# Mutation review of a nanobody against a Pantoea DUF1795 domain-containing protein

Target, the DUF1795 domain-containing protein from Pantoea: MNFTQFEARVRQWPAISFTTIILSRHHTDYEIYAIDDSSAVKTRLYLCQADNENHASLLIKQFTFWLMKINAAQRAGQEEKGSTEIPLLSE

Starting nanobody (both chains numbered sequentially): QLQLVESGGGLVQAGGSMRLSCAASRNIDNYIMGWHRQAPGKQRELVAKIFEEFPLYADSVKGRFTISRDNTKNTVYLQMNSLKVEDTAVYYCAARYINSIKDYWGQGTQVTVSS

Predicted complex (target, then binder):
């Protein structure tokens, strides 16, 4: 997955402000999700599966960096509308 | 558990500069580090955050404030230049480990900008 694919995936739900990348383990699978941890619903977006724990760690770092980049761009675009904030650190 | 201790706050005249420091009790690799501020009667707001080499800034501080980090000292800095009276607030250091939803906060340091 490249940045363009990641951004397209995240923006499929424009009303949801994803804030955090998480690893979820099910049986032997290393599944990586973006979540909106600022809402009570904790909406989850499946991103991909990692091959092992080391691969998962690398993907989490990369997706976290990309999410910060997207959220910075959204914040600049949303400043004029005064819309729902995306706290850069926790939310 | 991660502990954060802010220092460097105080009184400064408008147009002046000040540098805040945040010392972490452990290695800050893989943490998103940041600064928030809260003025009297207002909600706490993001000022800046940094992950690895990528900083992000609130629009109100872009071009005036610089966040940086020194992983060898487990310390994050906020260089504040061209200070304005509206920058007066308690400044809080914050941290979140990647792959986590838990936030850690310092006690805060007061910054007062006089006209």
């Amino acid at each position: 997955m490249n940045f363009t694919q990641f951004e397209a995936r995240v923006r499929q739900w424009p009303a949801i402000s994803f804030t955090t990348i998480i690893l979820s383990r099910h049986h032997t699978d290393y599944e990586i999700y973006a979540i909106d941890d600022s809402s009570a619903v904790k909406t989850r977006l499946y991103l991909c599966q990692a091959d092992n724990e080391n691969h998962a760690s690398l993907l989490i770092k990369q997706f976290t960096f990309w999410l910060m980049k997207i959220n910075a761009a959204q914040r600049a675009g949303q400043e004029e509308k005064g819309s729902t904030e995306i706290p850069l650190l926790s939310e | 558990q991660l502990q954060l201790v802010e220092s460097g706050g105080g009184l400064v005249q408008a147009g002046g500069s000040m540098r805040l420091s945040c010392a972490a009790s452990r290695n800050i690799d893989n943490y998103i580090m940041g600064w928030h501020r809260q003025a009297p009667g207002k909600q706490r707001e993001l000022v800046a955050k940094i992950f690895e080499e990528f900083p992000l800034y609130a629009d109100s501080v872009k071009g005036r404030f610089t966040i940086s980090r020194d992983n060898t000292k487990n310390t994050v800095y906020l260089q504040m230049n061209s200070l304005k009276v509206e920058d007066t607030a308690v400044y809080y250091c914050a941290a979140r480990y990647i792959n986590s939803i838990k936030d850690y906060w310092g006690q805060g340091t007061q910054v007062t900008v006089s006209s």

All structures and binding changes described here were computed predictions, and none was checked by experiment.

## Trial 1: Phe54Val

Binder Phe54, in CDR2, lay against the target's helical residues Phe65, Met68 and Lys69. With valine the modelled interface improved, and this became the working design. Valine kept those partners, while binder Glu52 gained a salt bridge to target Lys61 and contact with Phe65. Binder Leu56 reached target Asn71, and binder Lys49 left target Leu88 and Leu89. The smaller side chain may have let CDR2 settle against the helix.

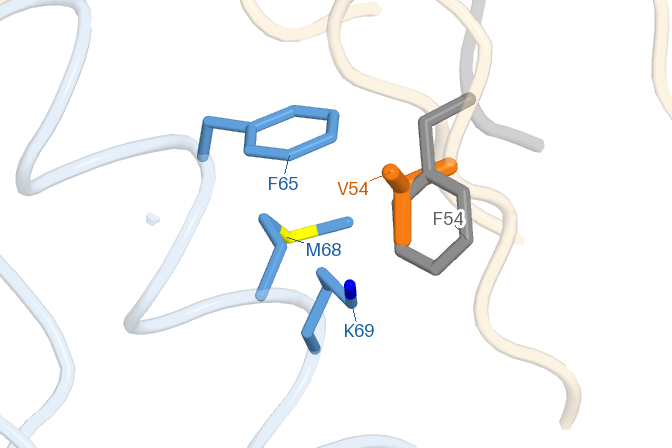
Phe54Val beside target Phe65, Met68 and Lys69, with the old side chain gray, the new one orange and target residues blue. The close-ups each come from a single predicted structure, whose polar contacts are dashed; some don't hold up in repeat predictions, and the text doesn't count them.

## Trial 2: Val54Tyr

Tyrosine replaced the valine resting on target Phe65, Met68 and Lys69. The modelled interface deteriorated sharply, and the binder could not be placed reliably. The large ring probably crowded the helix.

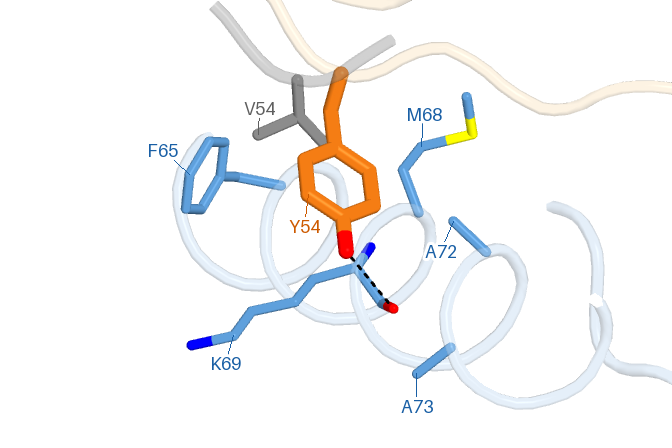
Val54Tyr with target Phe65, Met68, Lys69, Ala72 and Ala73.

## Trial 3: Val54Pro

The same valine, on the same helical patch, became proline. A large deterioration followed, again without a trustworthy model of the complex. Proline is close to valine in size, so its constrained backbone or missing amide hydrogen was the likelier problem.

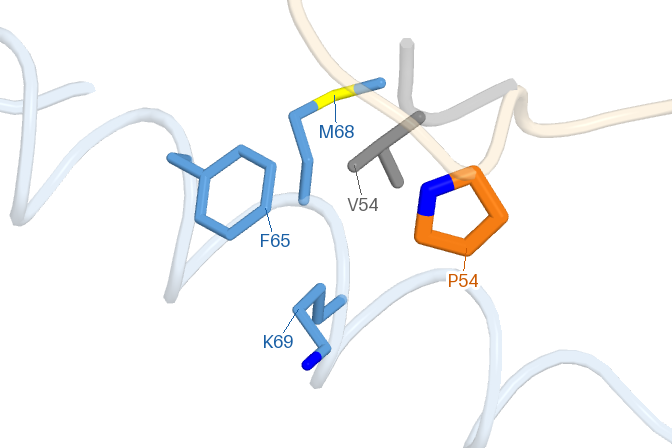
Val54Pro laid onto the earlier design's pose, with target Phe65, Met68 and Lys69.

## Trial 4: Pro55Ala + Ile101Leu

Binder Pro55 in CDR2 only grazed target Ala72, as Ile101 in CDR3 did target Asp37. The pair improved the modelled interface, and both mutations were carried forward. The binder shifted, Leu101 settled on target Thr20, Ile35 and Asp37, and binder Asn99 formed a backbone-to-backbone hydrogen bond with target Ile21. Ala55 remained marginal. Leucine's shape may have suited the target's strands, but removing proline could also have relaxed CDR2, and neither mutation was tested alone.

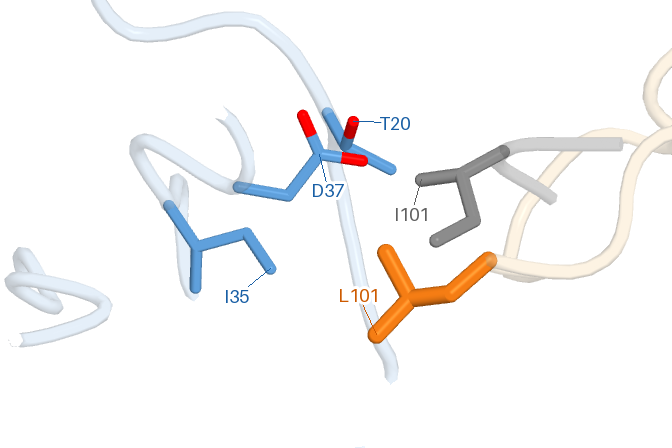
Ile101Leu with target Thr20, Ile35 and Asp37.

## Trial 5: Asp29Glu

Binder Asp29, in CDR1, formed a salt bridge with target Lys61. Lengthening it to glutamate left the modelled interface essentially unchanged, so aspartate stayed. The bridge survived a shift in pose, and binder His36 met target Leu89, but binder Asn30 lost its packing and Glu52 its salt bridge with target Lys61. A like-charge approach between binder Asp59 and target Glu79 also disappeared. Gains and losses plausibly cancelled.

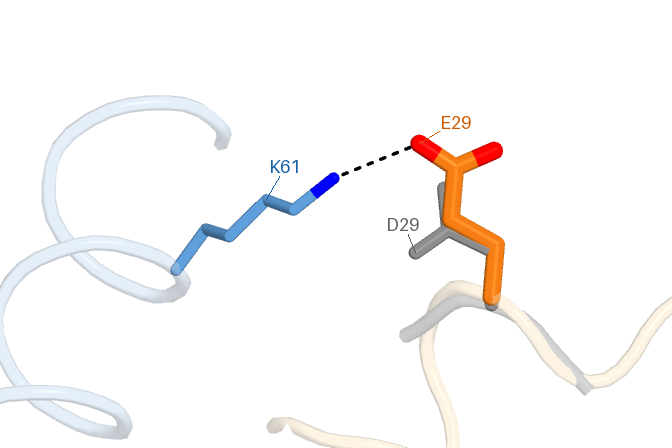
Asp29Glu with target Lys61.

## Trial 6: Val54Ala + Asp103Gln

Binder Val54 touched target Phe65, Met68 and Lys69, whereas Asp103 in CDR3 had no stable partner. Together the mutations made the modelled interface deteriorate severely. Ala54 retained only Phe65, and binder Asp29 and Glu52 lost their bridges to target Lys61. Alanine was probably too small, although an effect of Asp103Gln could not be excluded.

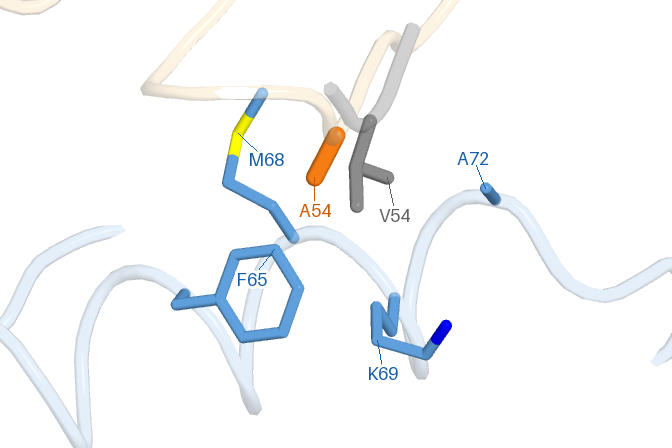
Val54Ala with target Phe65, Met68, Lys69 and Ala72.

## Trial 7: Arg96Gly

Binder Arg96, in CDR3, hydrogen-bonded to target Thr20 and formed a salt bridge with Asp37. With glycine, the modelled interface deteriorated greatly. Both interactions vanished, and binder Leu101 lost touch with target Thr20. Arginine appeared to supply a complementary charge while positioning the loop, which glycine may also have loosened.

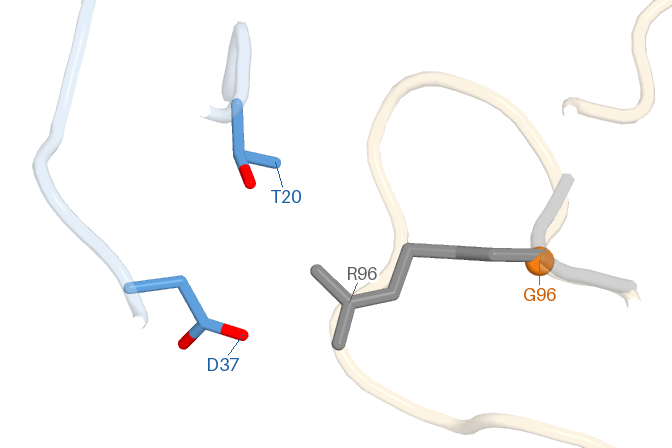
Arg96Gly with target Thr20 and Asp37.

## Trial 8: Ile98Phe

Binder Ile98, in CDR3, nestled against Ile60, Lys61 and Thr64 on the target helix. Phenylalanine brought a steep deterioration. In a shifted pose, the ring traded target Thr64 for Ser57, which also gained a hydrogen bond with binder Asn99. However, binder Asp29 lost its bridge to target Lys61, and binder Leu56 left target Arg75. The extra bulk likely displaced the binder along the helix.

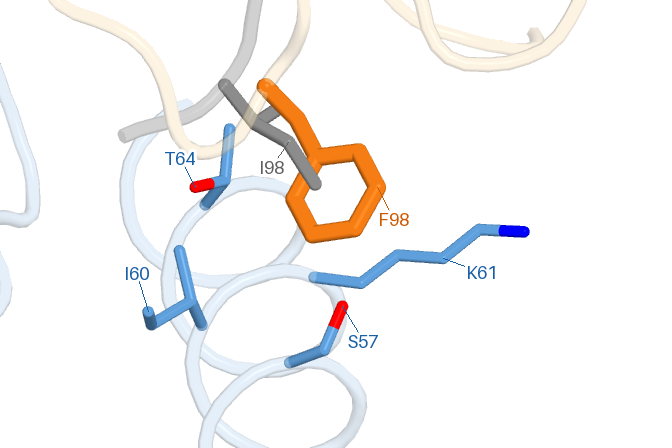
Ile98Phe with target Ser57, Ile60, Lys61 and Thr64.

## Trial 9: Lys102Glu

Binder Lys102, in CDR3, made no lasting contact with the target. Reversing its charge improved the modelled interface, and Glu102 joined the working design. Glutamate found no steady partner either, so the contacts did not explain the gain.

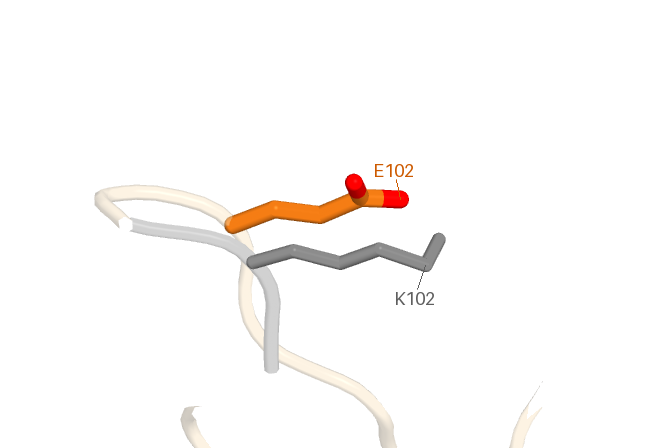
Lys102Glu, with no target residue close enough to be drawn.

## Trial 10: Asp29Tyr + Ser100Leu

Binder Asp29 paired with target Lys61, while Ser100 in CDR3 merely brushed target Thr20. The modelled interface deteriorated markedly. Tyr29 had no stable contact, and Leu100 remained peripheral. The binder moved, its Phe51 left target Lys61, and its Asn99 lost hydrogen bonds to the backbone of target Ile21 and Leu23. Losing the negative charge was a plausible cause, since glutamate had been tolerated at 29, but Ser100Leu may have contributed.

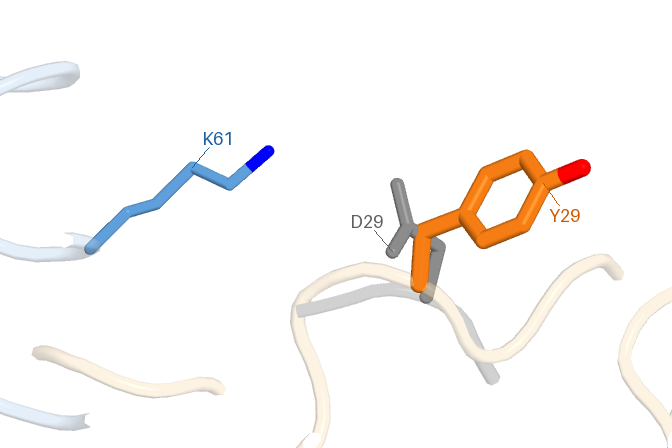
Asp29Tyr with target Lys61.

## Trial 11: Glu52Phe + Leu101Asn

Binder Glu52 bridged to target Lys61 and touched Phe65, and binder Leu101 covered target Thr20, Ile22, Ile35 and Asp37. Replacing both caused a large deterioration. In the altered pose, Phe52 lay against target Phe65, Ile86, Pro87 and Leu89, Asn101 was disengaged, and the bridges to target Lys61 were gone. The lost charge pairing, the lost hydrophobic cover or both could have been responsible.

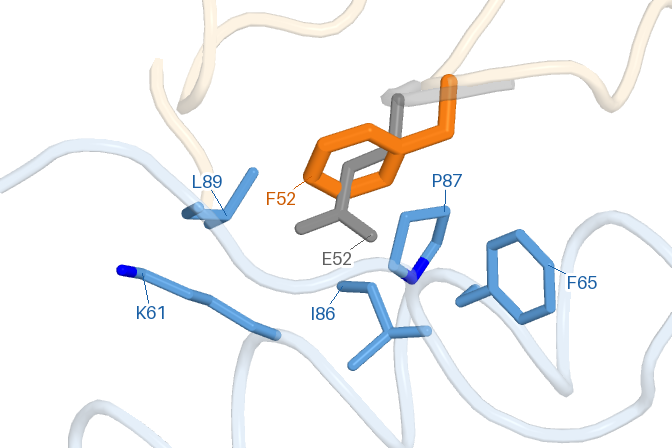
Glu52Phe with target Lys61, Phe65, Ile86, Pro87 and Leu89.

## Trial 12: Asn99His

Binder Asn99 hydrogen-bonded to the backbone of target Ile21 and Leu23 and contacted Ile22, Leu23 and Ile60. The modelled interface deteriorated heavily with histidine. The pose changed, and of those partners only Ile60 remained. Asparagine's compact amide probably matched the strand's backbone in a way the larger ring could not.

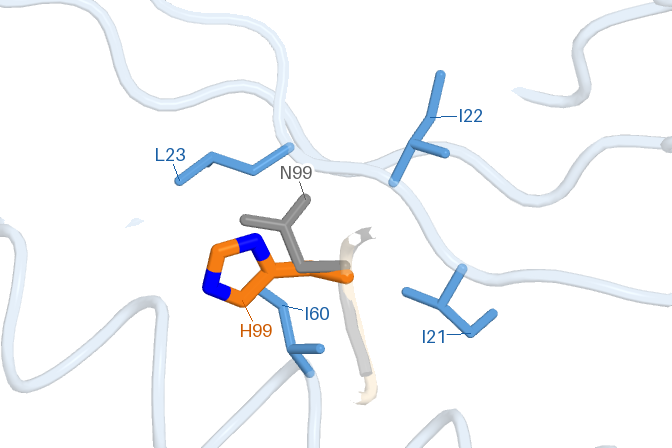
Asn99His with target Ile21, Ile22, Leu23 and Ile60.

## Trial 13: Ile32Phe

Binder Ile32, in CDR1, rested on target Thr64. Phenylalanine made the modelled interface deteriorate drastically. No dependable pose emerged, so crowding by the ring was only a tentative explanation.

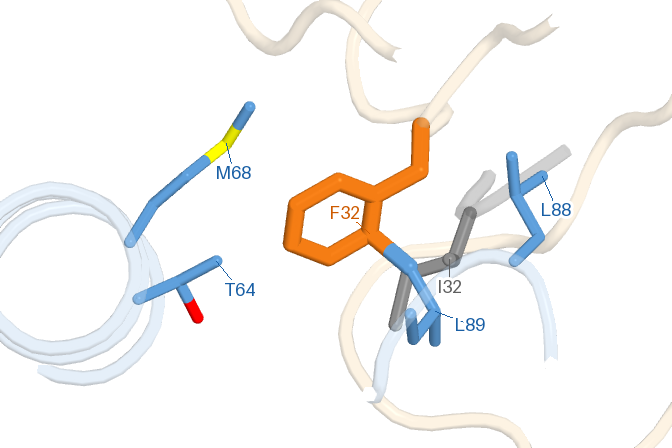
Ile32Phe with target Thr64, Met68, Leu88 and Leu89.

## Trial 14: Leu101Arg

Arginine replaced the leucine lying over target Thr20, Ile22, Ile35 and Asp37. The result was a pronounced deterioration. Arginine formed no steady contact, even with the acidic Asp37, and as the binder shifted, its Asn99 lost the hydrogen bonds to the target strand. This largely nonpolar patch seemed to need a hydrophobic partner, consistent with the disengaged asparagine in trial 11.

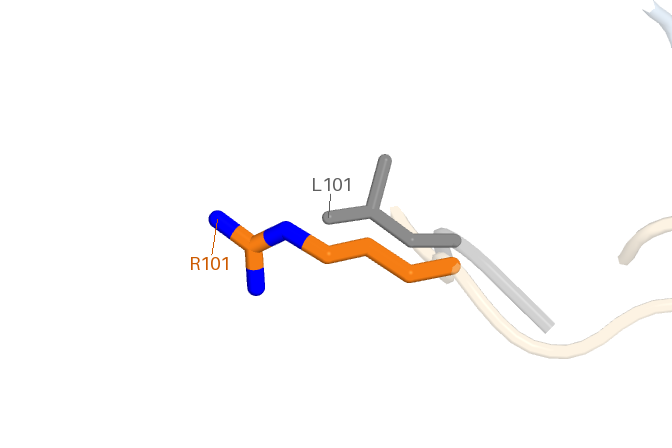
Leu101Arg with the old binder laid onto the new pose and no target residue close enough to be drawn.

## Trial 15: Val54Phe

This mutation restored the starting residue where valine touched target Phe65, Met68 and Lys69. The modelled interface deteriorated sharply, leaving the binder's placement uncertain. Phenylalanine had been accommodated in the starting design, so the intervening mutations may have left less room for a ring.

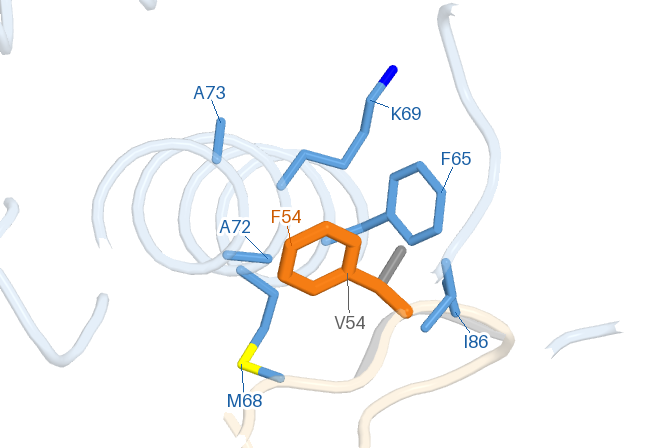
Val54Phe laid onto the earlier design's pose, with target Phe65, Met68, Lys69, Ala72, Ala73 and Ile86.

## Trial 16: Leu56Asp

Binder Leu56, in CDR2, lay along target Met68, Asn71, Ala72 and Arg75. With aspartate the modelled interface deteriorated. Asp56 kept Ala72 and formed a salt bridge with Arg75, but gave up Met68 and Asn71. The new charge pair apparently did not repay the lost packing.

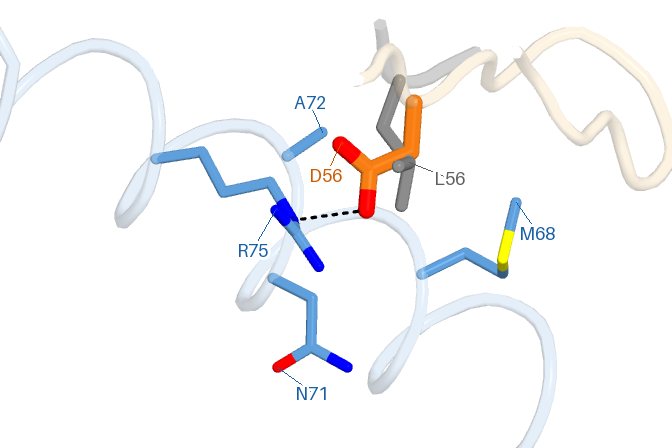
Leu56Asp with target Met68, Asn71, Ala72 and Arg75.

## Final design: Phe54Val + Pro55Ala + Ile101Leu + Lys102Glu

The working design from trial 9 was the best overall. Its modelled interface was greatly improved over the start and was predicted with moderate confidence.

Final sequence: QLQLVESGGGLVQAGGSMRLSCAASRNIDNYIMGWHRQAPGKQRELVAKIFEEVALYADSVKGRFTISRDNTKNTVYLQMNSLKVEDTAVYYCAARYINSLEDYWGQGTQVTVSS

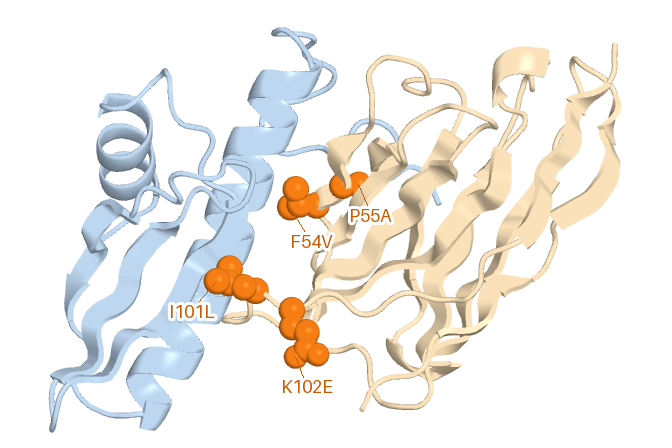
The whole final complex, with the target pale blue, the binder pale orange and side chains that differ from the start as orange spheres.

Along the target helix, the predictions favored medium-sized aliphatic side chains on the binder: Ile32, Val54, Leu56 and Ile98. They also favored an acid at 29 facing target Lys61, which Glu52 engaged as well, although Glu52 was never changed alone. Binder Phe51 packed on the same helix but went untested.

At the target's strands, the favored binder residues were Arg96 for target Thr20 and the nearby loop residue Asp37, Asn99 for hydrogen bonds to the target backbone, and Leu101 for hydrophobic cover. Glu102 was preferred to lysine without an evident contact.

The predictions argued against aromatic rings at binder positions 32, 54 and 98, proline and probably alanine at 54, glycine at 96 and histidine at 99. They also disfavored trading Leu56 or Leu101 for a charged residue, even with an opposite charge nearby on the target.